The binder covers a patch of strands and adjoining loops on a META domain-containing protein from a Flavobacteriales bacterium. Nothing here is measured: structures and binding outcomes alike are model predictions.

Target: MKTTSIALLLLITLTANKCVNKAGPDLAAMKEKKWVVETLNGLRPELPDGAERPWLKLAGDQLQGFGGCNSLMGSYVLDGEKLSFSGIGSTKKYCEGIQPTENAVKEMLGKVDSFKLDGDQLRLLGSGKELAALRGE

Starting binder, an 84-residue minibinder: DLYNFIKGFKSFEAYLMLFEITAEDMSEEDREEAIEYLEEIKEYFDLKEENGKLTKKEEKEMLKVQVKVFKIFEKYQEFDYSNQ

In silico complex, binder last:
Amino acid sequence: MKTTSIALLLLITLTANKCVNKAGPDLAAMKEKKWVVETLNGLRPELPDGAERPWLKLAGDQLQGFGGCNSLMGSYVLDGEKLSFSGIGSTKKYCEGIQPTENAVKEMLGKVDSFKLDGDQLRLLGSGKELAALRGE
Amino acid sequence: DLYNFIKGFKSFEAYLMLFEITAEDMSEEDREEAIEYLEEIKEYFDLKEENGKLTKKEEKEMLKVQVKVFKIFEKYQEFDYSNQ
Repeated sequence: MKTTSIALLLLITLTANKCVNKAGPDLAAMKEKKWVVETLNGLRPELPDGAERPWLKLAGDQLQGFGGCNSLMGSYVLDGEKLSFSGIGSTKKYCEGIQPTENAVKEMLGKVDSFKLDGDQLRLLGSGKELAALRGE
Repeated sequence: DLYNFIKGFKSFEAYLMLFEITAEDMSEEDREEAIEYLEEIKEYFDLKEENGKLTKKEEKEMLKVQVKVFKIFEKYQEFDYSNQ
């Protein structure tokens, strides 16, 4: 009886650490942070030397971003592990060698339905597939 | 469509972000007109914050101004109305 209670107390303290992590606010860890795209569909984007890499930010209640050439704006809904983007707009610049990457970023945003966050790594998922991996700065 | 697109812009800060990314590219006339519409839109957001919601009449009037400012923005930005 006492030894079972002691082992149960040790298990409770271990699970309490997991419960604290479970209750952590993923929204607070994600918001107002610049998420730089490392991969799209498992591949590093091809960009000209010196080009700024695409990035996303959950700025207030809106998506702000950079597709590699143009500024991006849009809407997001974040609820638990669910994440979706909509209402995507962009500026109208043309940048040689960047348009395929920017189009891939926009296409990816339209497909996202969830995410996984692990420290400074954000993975955007859609239909059970990883669509993008991003690094927090 | 434009109506569903506008619904995604839920704060005045979102309208300021839209304006700021293209303000240098706007003609003086478009910039001044957009500012006037943004001031009206801010008044609706302030009213919504004070009252918790807008009346249906207020929502209709706000939407007219939102459409006007988005028509200016469309001259300088591309929007994807087919998303979602």

Each round changes the template, the best binder so far.

Q: Round 1 makes F9Y and I21F. Binder loop residue Phe9 grazes target Gln62, Met73, Ser75 and Gly87, while Ile21 in helix 2 rests on target Thr91. Gain or loss?

A: Neither, by prediction, so the template stays. Tyr9 packs against target Gln62 and Met73 and hydrogen-bonds to Gly87's backbone. Phe21 lies on target Ser71, Leu72 and Met73. These aromatics seem tolerated together, without net benefit.

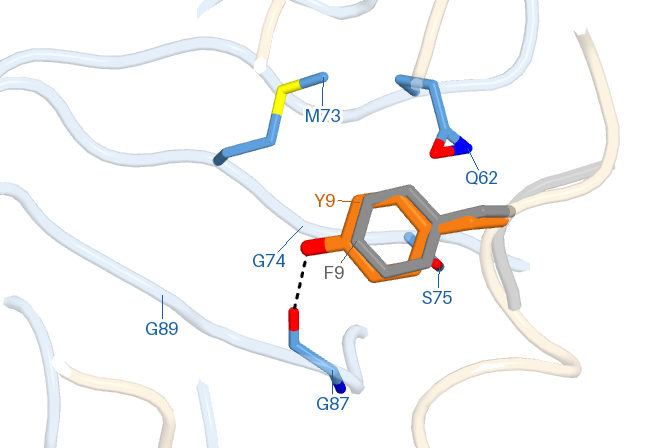
F9Y near target Gln62, Met73 and Gly87, with the old side chain gray, the new one orange and target residues blue. These views use one predicted model apiece and draw its polar contacts as dashes; the description keeps to bonds found in a majority of the models.

Q: Round 2 makes A14T in helix 2, where alanine packs against target Gln62. Is that cause for worry or hope?

A: Worry: predicted binding worsens. Thr14 hydrogen-bonds to Gln62, but the binder shifts, losing backbone hydrogen bonds to target Ser90 and Lys92. A branched side chain may fit poorly here.

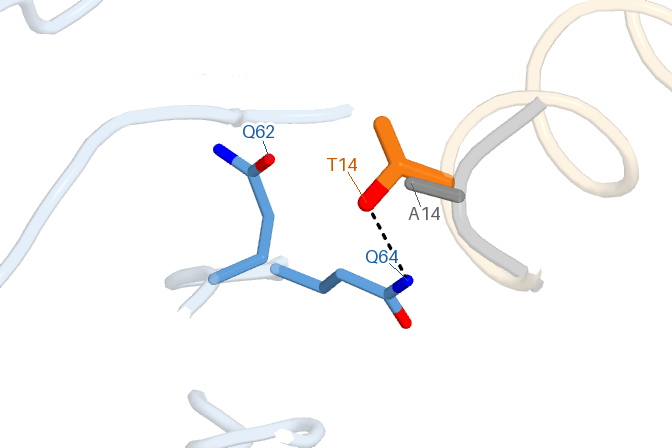
A14T near target Gln62 and Gln64, with the old binder overlaid on the new pose.

Q: Round 3 pairs F9N with S11E. These loop residues brush the target, Phe9 around Met73 and Ser11 at Asp61. Stronger or weaker candidate?

A: Far weaker, with no reliable binding pose predicted. Losing the ring could remove hydrophobic cover, and glutamate could repel Asp61, but the effects cannot be separated.

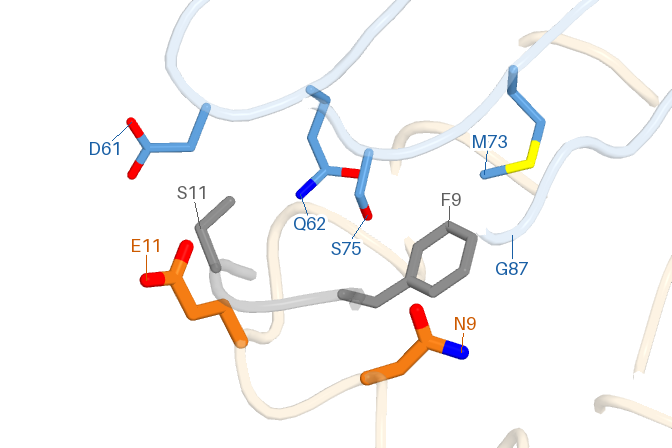
F9N and S11E with target Asp61, Gln62 and Met73.

Q: Round 4 makes M17H and Q77Y. Met17 in helix 2 sits on target Met73; loop residue Gln77 skims target Ser90 and Lys92. How would you characterise the outcome?

A: Improved predicted binding, and both changes enter the template. His17 contacts target Gln64 and Met73. Tyr77 lies along target Gly89, Ser90 and Thr91 and hydrogen-bonds to the backbones of Met73 and Gly89. Its broad ring and polar tip plausibly offset contacts lost elsewhere, though neither change is tested alone.

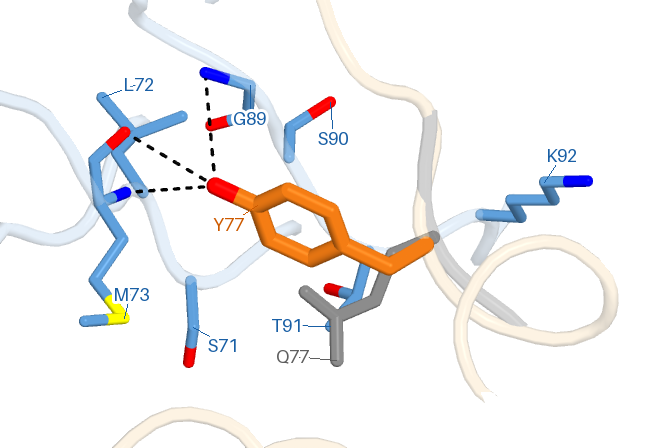
Q77Y near target Met73, Gly89, Ser90 and Thr91, with the old binder overlaid on the new pose.

Q: Round 5 makes E20L and I21Q in helix 2. Glu20 has no lasting target contact; Ile21 now packs against target Ser71, Met73 and Thr91. What is the outcome?

A: A large predicted reduction. Leu20 remains unengaged. Gln21 hydrogen-bonds to Ser71 but gives up Met73 and Thr91. Since phenylalanine seems tolerated here, lost hydrophobic packing is a likely cause, though E20L may contribute.

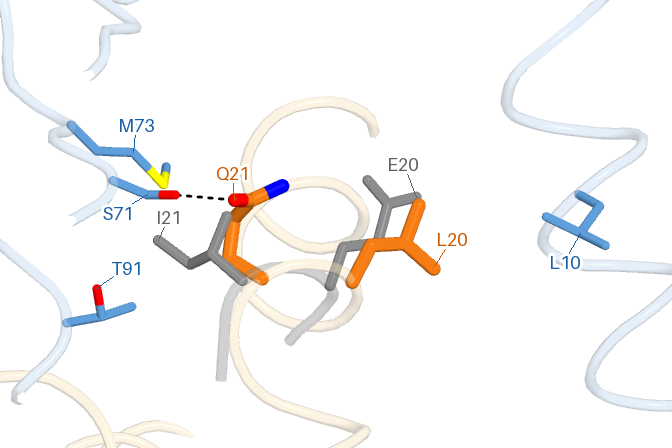
I21Q and E20L with target Ser71, Met73 and Thr91.

Q: Round 6 makes F5H and E78D. Phe5 in helix 1 touches target Gly87; loop residue Glu78 bonds backbone to backbone with target Ser90. Gain or loss?

A: A predicted gain, and both are kept. His5 has no persistent target contact, Asp78 retains the backbone bond, and binder Tyr81 gains packing against target Lys106. These contacts leave unclear which change helps.

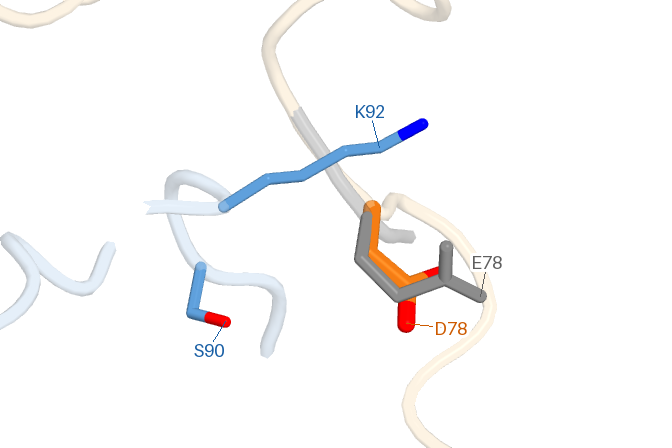
E78D beside target Ser90 and Lys92.

Q: Round 7 makes H17N, replacing the ring against target Gln64 and Met73. Should we be worried or hopeful?

A: Worried, as binding is predicted to weaken. Asn17 keeps Met73 and hydrogen-bonds to target Gln62, while binder Asp78 gains a salt bridge to target Lys92. These apparently cannot replace histidine's fit against Gln64.

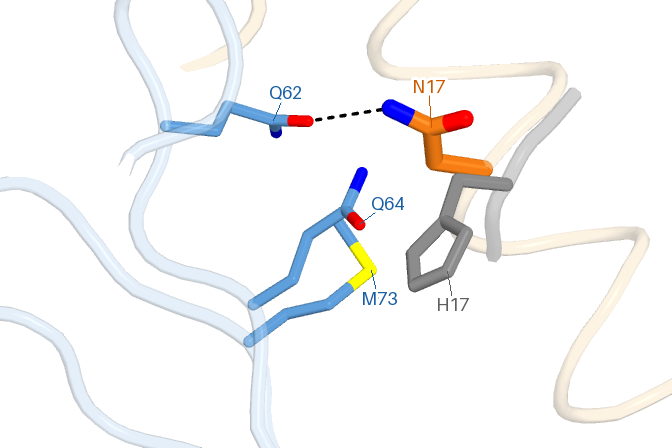
H17N with target Gln62, Gln64 and Met73.

Q: Round 8 combines H17N with T22A, also in helix 2. His17 contacts target Gln64 and Met73; Thr22 grazes target Thr91. Stronger or weaker?

A: Weaker, the model suggests. Asn17 again trades Gln64 for Gln62, and Ala22 still only skims Thr91. A new salt bridge from binder Glu24 to target Lys93 brings no rescue; H17N could explain the decline by itself.

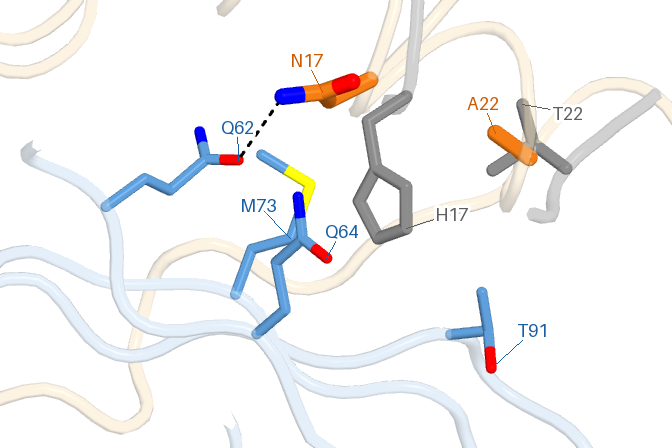
H17N and T22A with target Gln62, Gln64, Met73 and Thr91.

Q: Round 9 makes A14V and Y76R. Ala14 now lightly touches target Gln62 and Met73; Tyr76 in helix 4 brushes target Thr91 and Lys92. How is binding affected?

A: It is predicted to be impaired. Val14 packs against Gln62 and Arg76 bonds to Lys92 through the backbone, but binder Phe9 loses target Met73 and binder Tyr81 loses target Lys106. Valine branches like threonine and may fit as poorly, though arginine could share the blame.

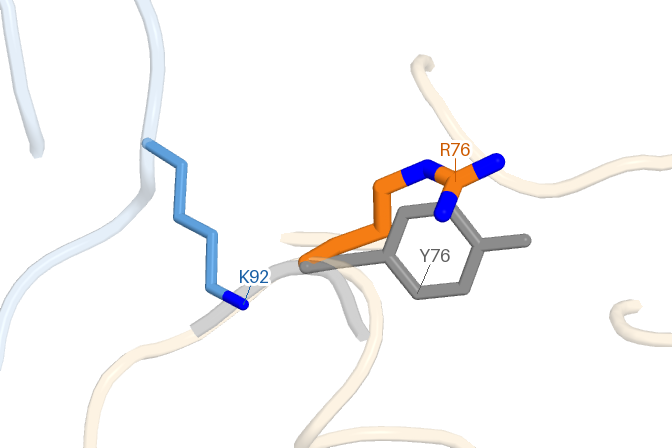
Y76R beside target Lys92.

Q: Round 10 makes D78E, restoring glutamate where aspartate's backbone bonds to target Ser90. What is the outcome?

A: A predicted improvement, and the template takes it. The backbone bond persists, and binder Asp80 gains contact with target Gly87; why the longer side chain helps is unclear. Only F5H now separates this template from round 4's, pointing to His5 as round 6's useful change.

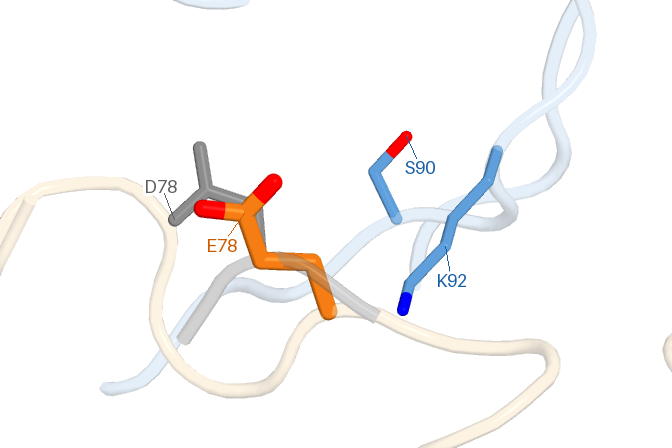
D78E beside target Ser90 and Lys92.

Q: Round 11 makes L38A in helix 3, where leucine has no regular target contact. Gain or loss?

A: A predicted loss. Ala38 makes no steady contact either, so the interface offers no explanation. Leucine may support the binder's own fold.

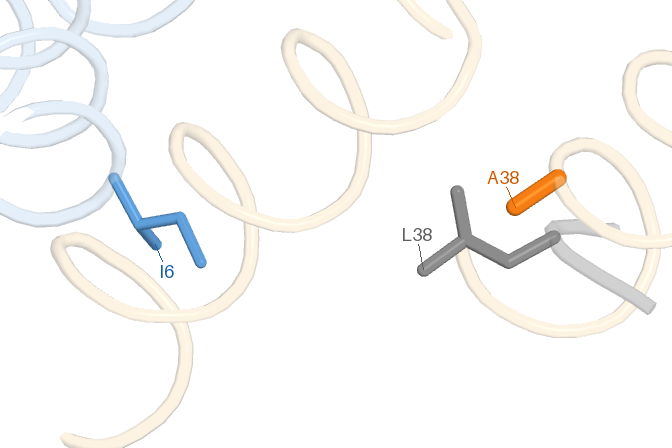
L38A with target Ile6.

Q: Round 12 makes K42Y and Y77H. Lys42 in helix 3 lacks steady target contact; Tyr77 lies along target Gly89 to Thr91, bonding to the Met73 and Gly89 backbones. Grounds for worry or hope?

A: Worry: predicted binding is far worse, and no trustworthy pose emerges. Histidine probably cannot match tyrosine's reach to the target backbone, though K42Y may also matter.

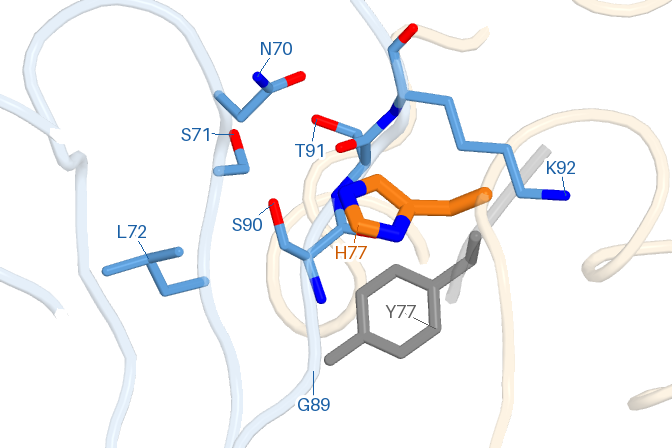
Y77H near target Gly89, Ser90 and Thr91, with the variant overlaid on the earlier pose.

Q: Round 13 makes L16M in helix 2, where leucine grazes target Leu9 and Thr13. Stronger or weaker?

A: Neither; the predictions are about equal, and leucine stays. Met16 holds no steady target contact, suggesting those glancing touches matter little.

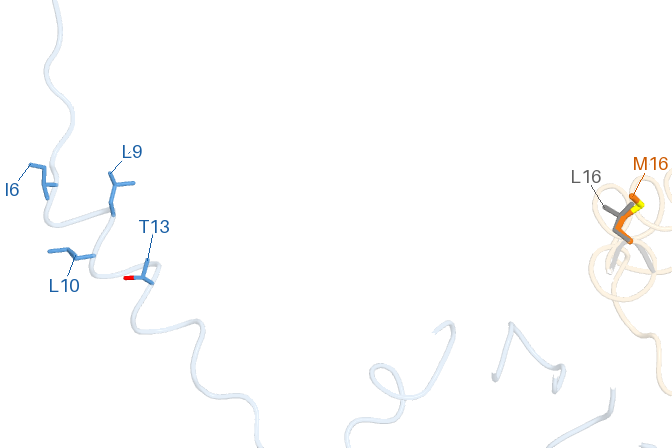
L16M with target Leu9 and Thr13.

Q: Round 14 makes F9M and H17M. Phe9 packs against target Met73, and His17 against Gln64 and Met73. How would you describe the result?

A: Impaired predicted binding. Met17 reaches target Gln62, Gln64 and Met73, but Met9 scarcely meets Met73, the pose moves, and binder Ile21 loses Met73 too. Flexible chains may hold this patch less well than rings.

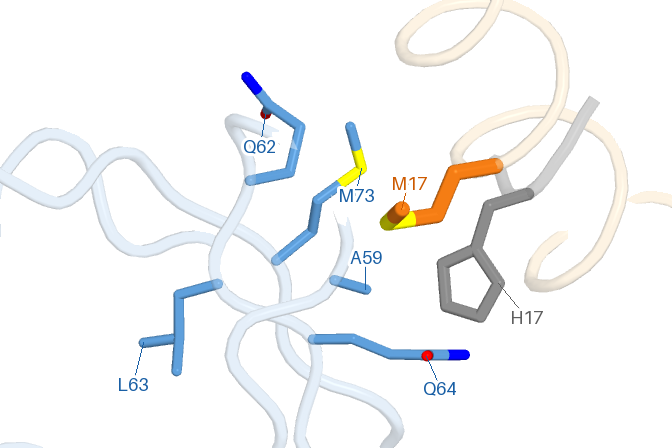
H17M with target Gln62, Gln64 and Met73.

Q: Round 15 makes A14E and I35F. Ala14 skims target Gln62 and Met73; Ile35 in helix 3 rests on target Ile6. What happens to binding?

A: A predicted reduction. Glu14 gains no firm contact, Phe35 loses Ile6, and the binder shifts. Either larger side chain could be disturbing the fit.

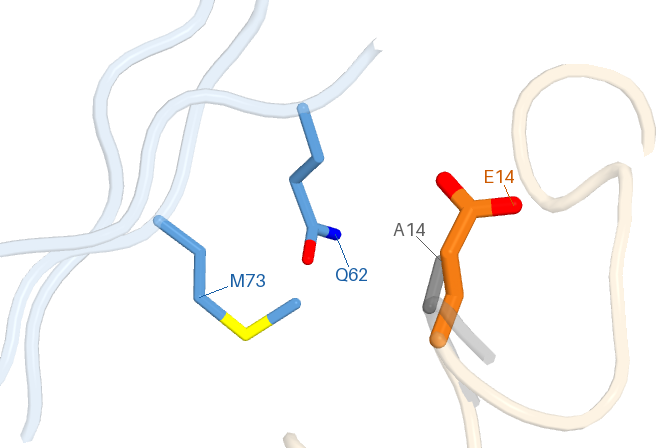
A14E near target Gln62 and Met73.

Q: Round 16 makes H17Q and Y77E. His17 covers target Gln64 and Met73; Tyr77 covers target Gly89 to Thr91 and bonds to the Met73 and Gly89 backbones. Gain or loss?

A: A large predicted loss, with no dependable pose. Both rings disappear, and glutamate cannot donate tyrosine's hydrogen bond, but their shares of the damage are unknown.

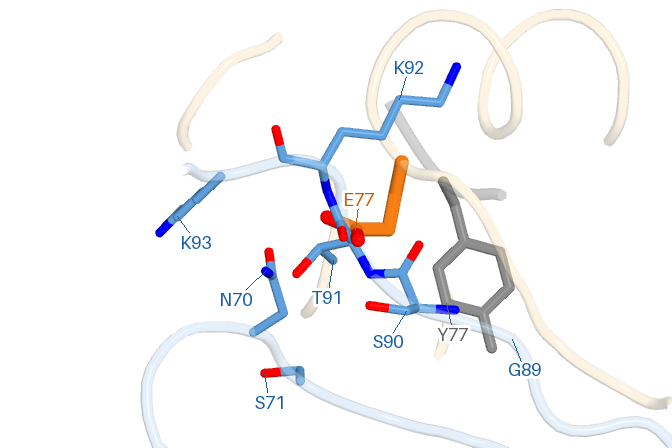
Y77E near target Gly89, Ser90 and Thr91, with the variant overlaid on the earlier pose.

The best design is round 10's template, carrying F5H, M17H and Q77Y. It is predicted to bind far better than the start, with a confidently modelled interface.

Its sequence: DLYNHIKGFKSFEAYLHLFEITAEDMSEEDREEAIEYLEEIKEYFDLKEENGKLTKKEEKEMLKVQVKVFKIFEKYYEFDYSNQ

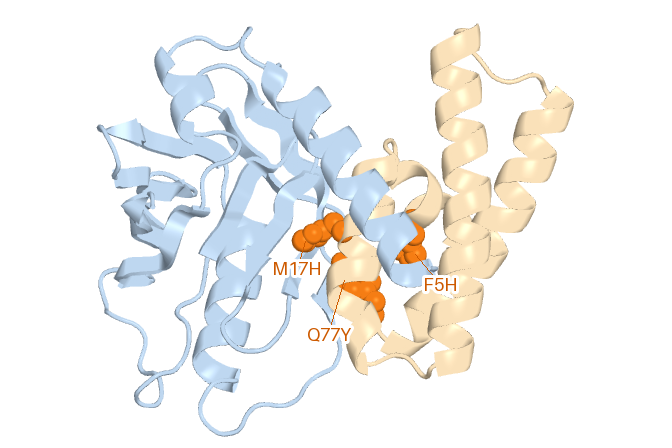
The whole final complex, target pale blue and binder pale orange, with side chains that differ from the start as orange spheres.

For this target, the predictions favor surrounding its Met73 with binder Phe9, His17, Leu18 and a hydrophobic residue at 21, with histidine also reaching target Gln64. They favor tyrosine at binder position 77, lying along target Gly89 to Thr91 and bonding to the backbone. Binder Glu74, Glu78, Asp80 and Tyr81 add backbone bonds to target Lys92, Ser90 and Ile88, while binder Ile35 covers target Ile6.

They also favor histidine at binder position 5, glutamate over aspartate at 78, alanine at 14 and leucine at 38. Avoid enlarging 14, replacing the rings at 17 and 77, or trading hydrophobic packing at 9 and 21 for polar contacts, though much of this evidence comes from paired changes.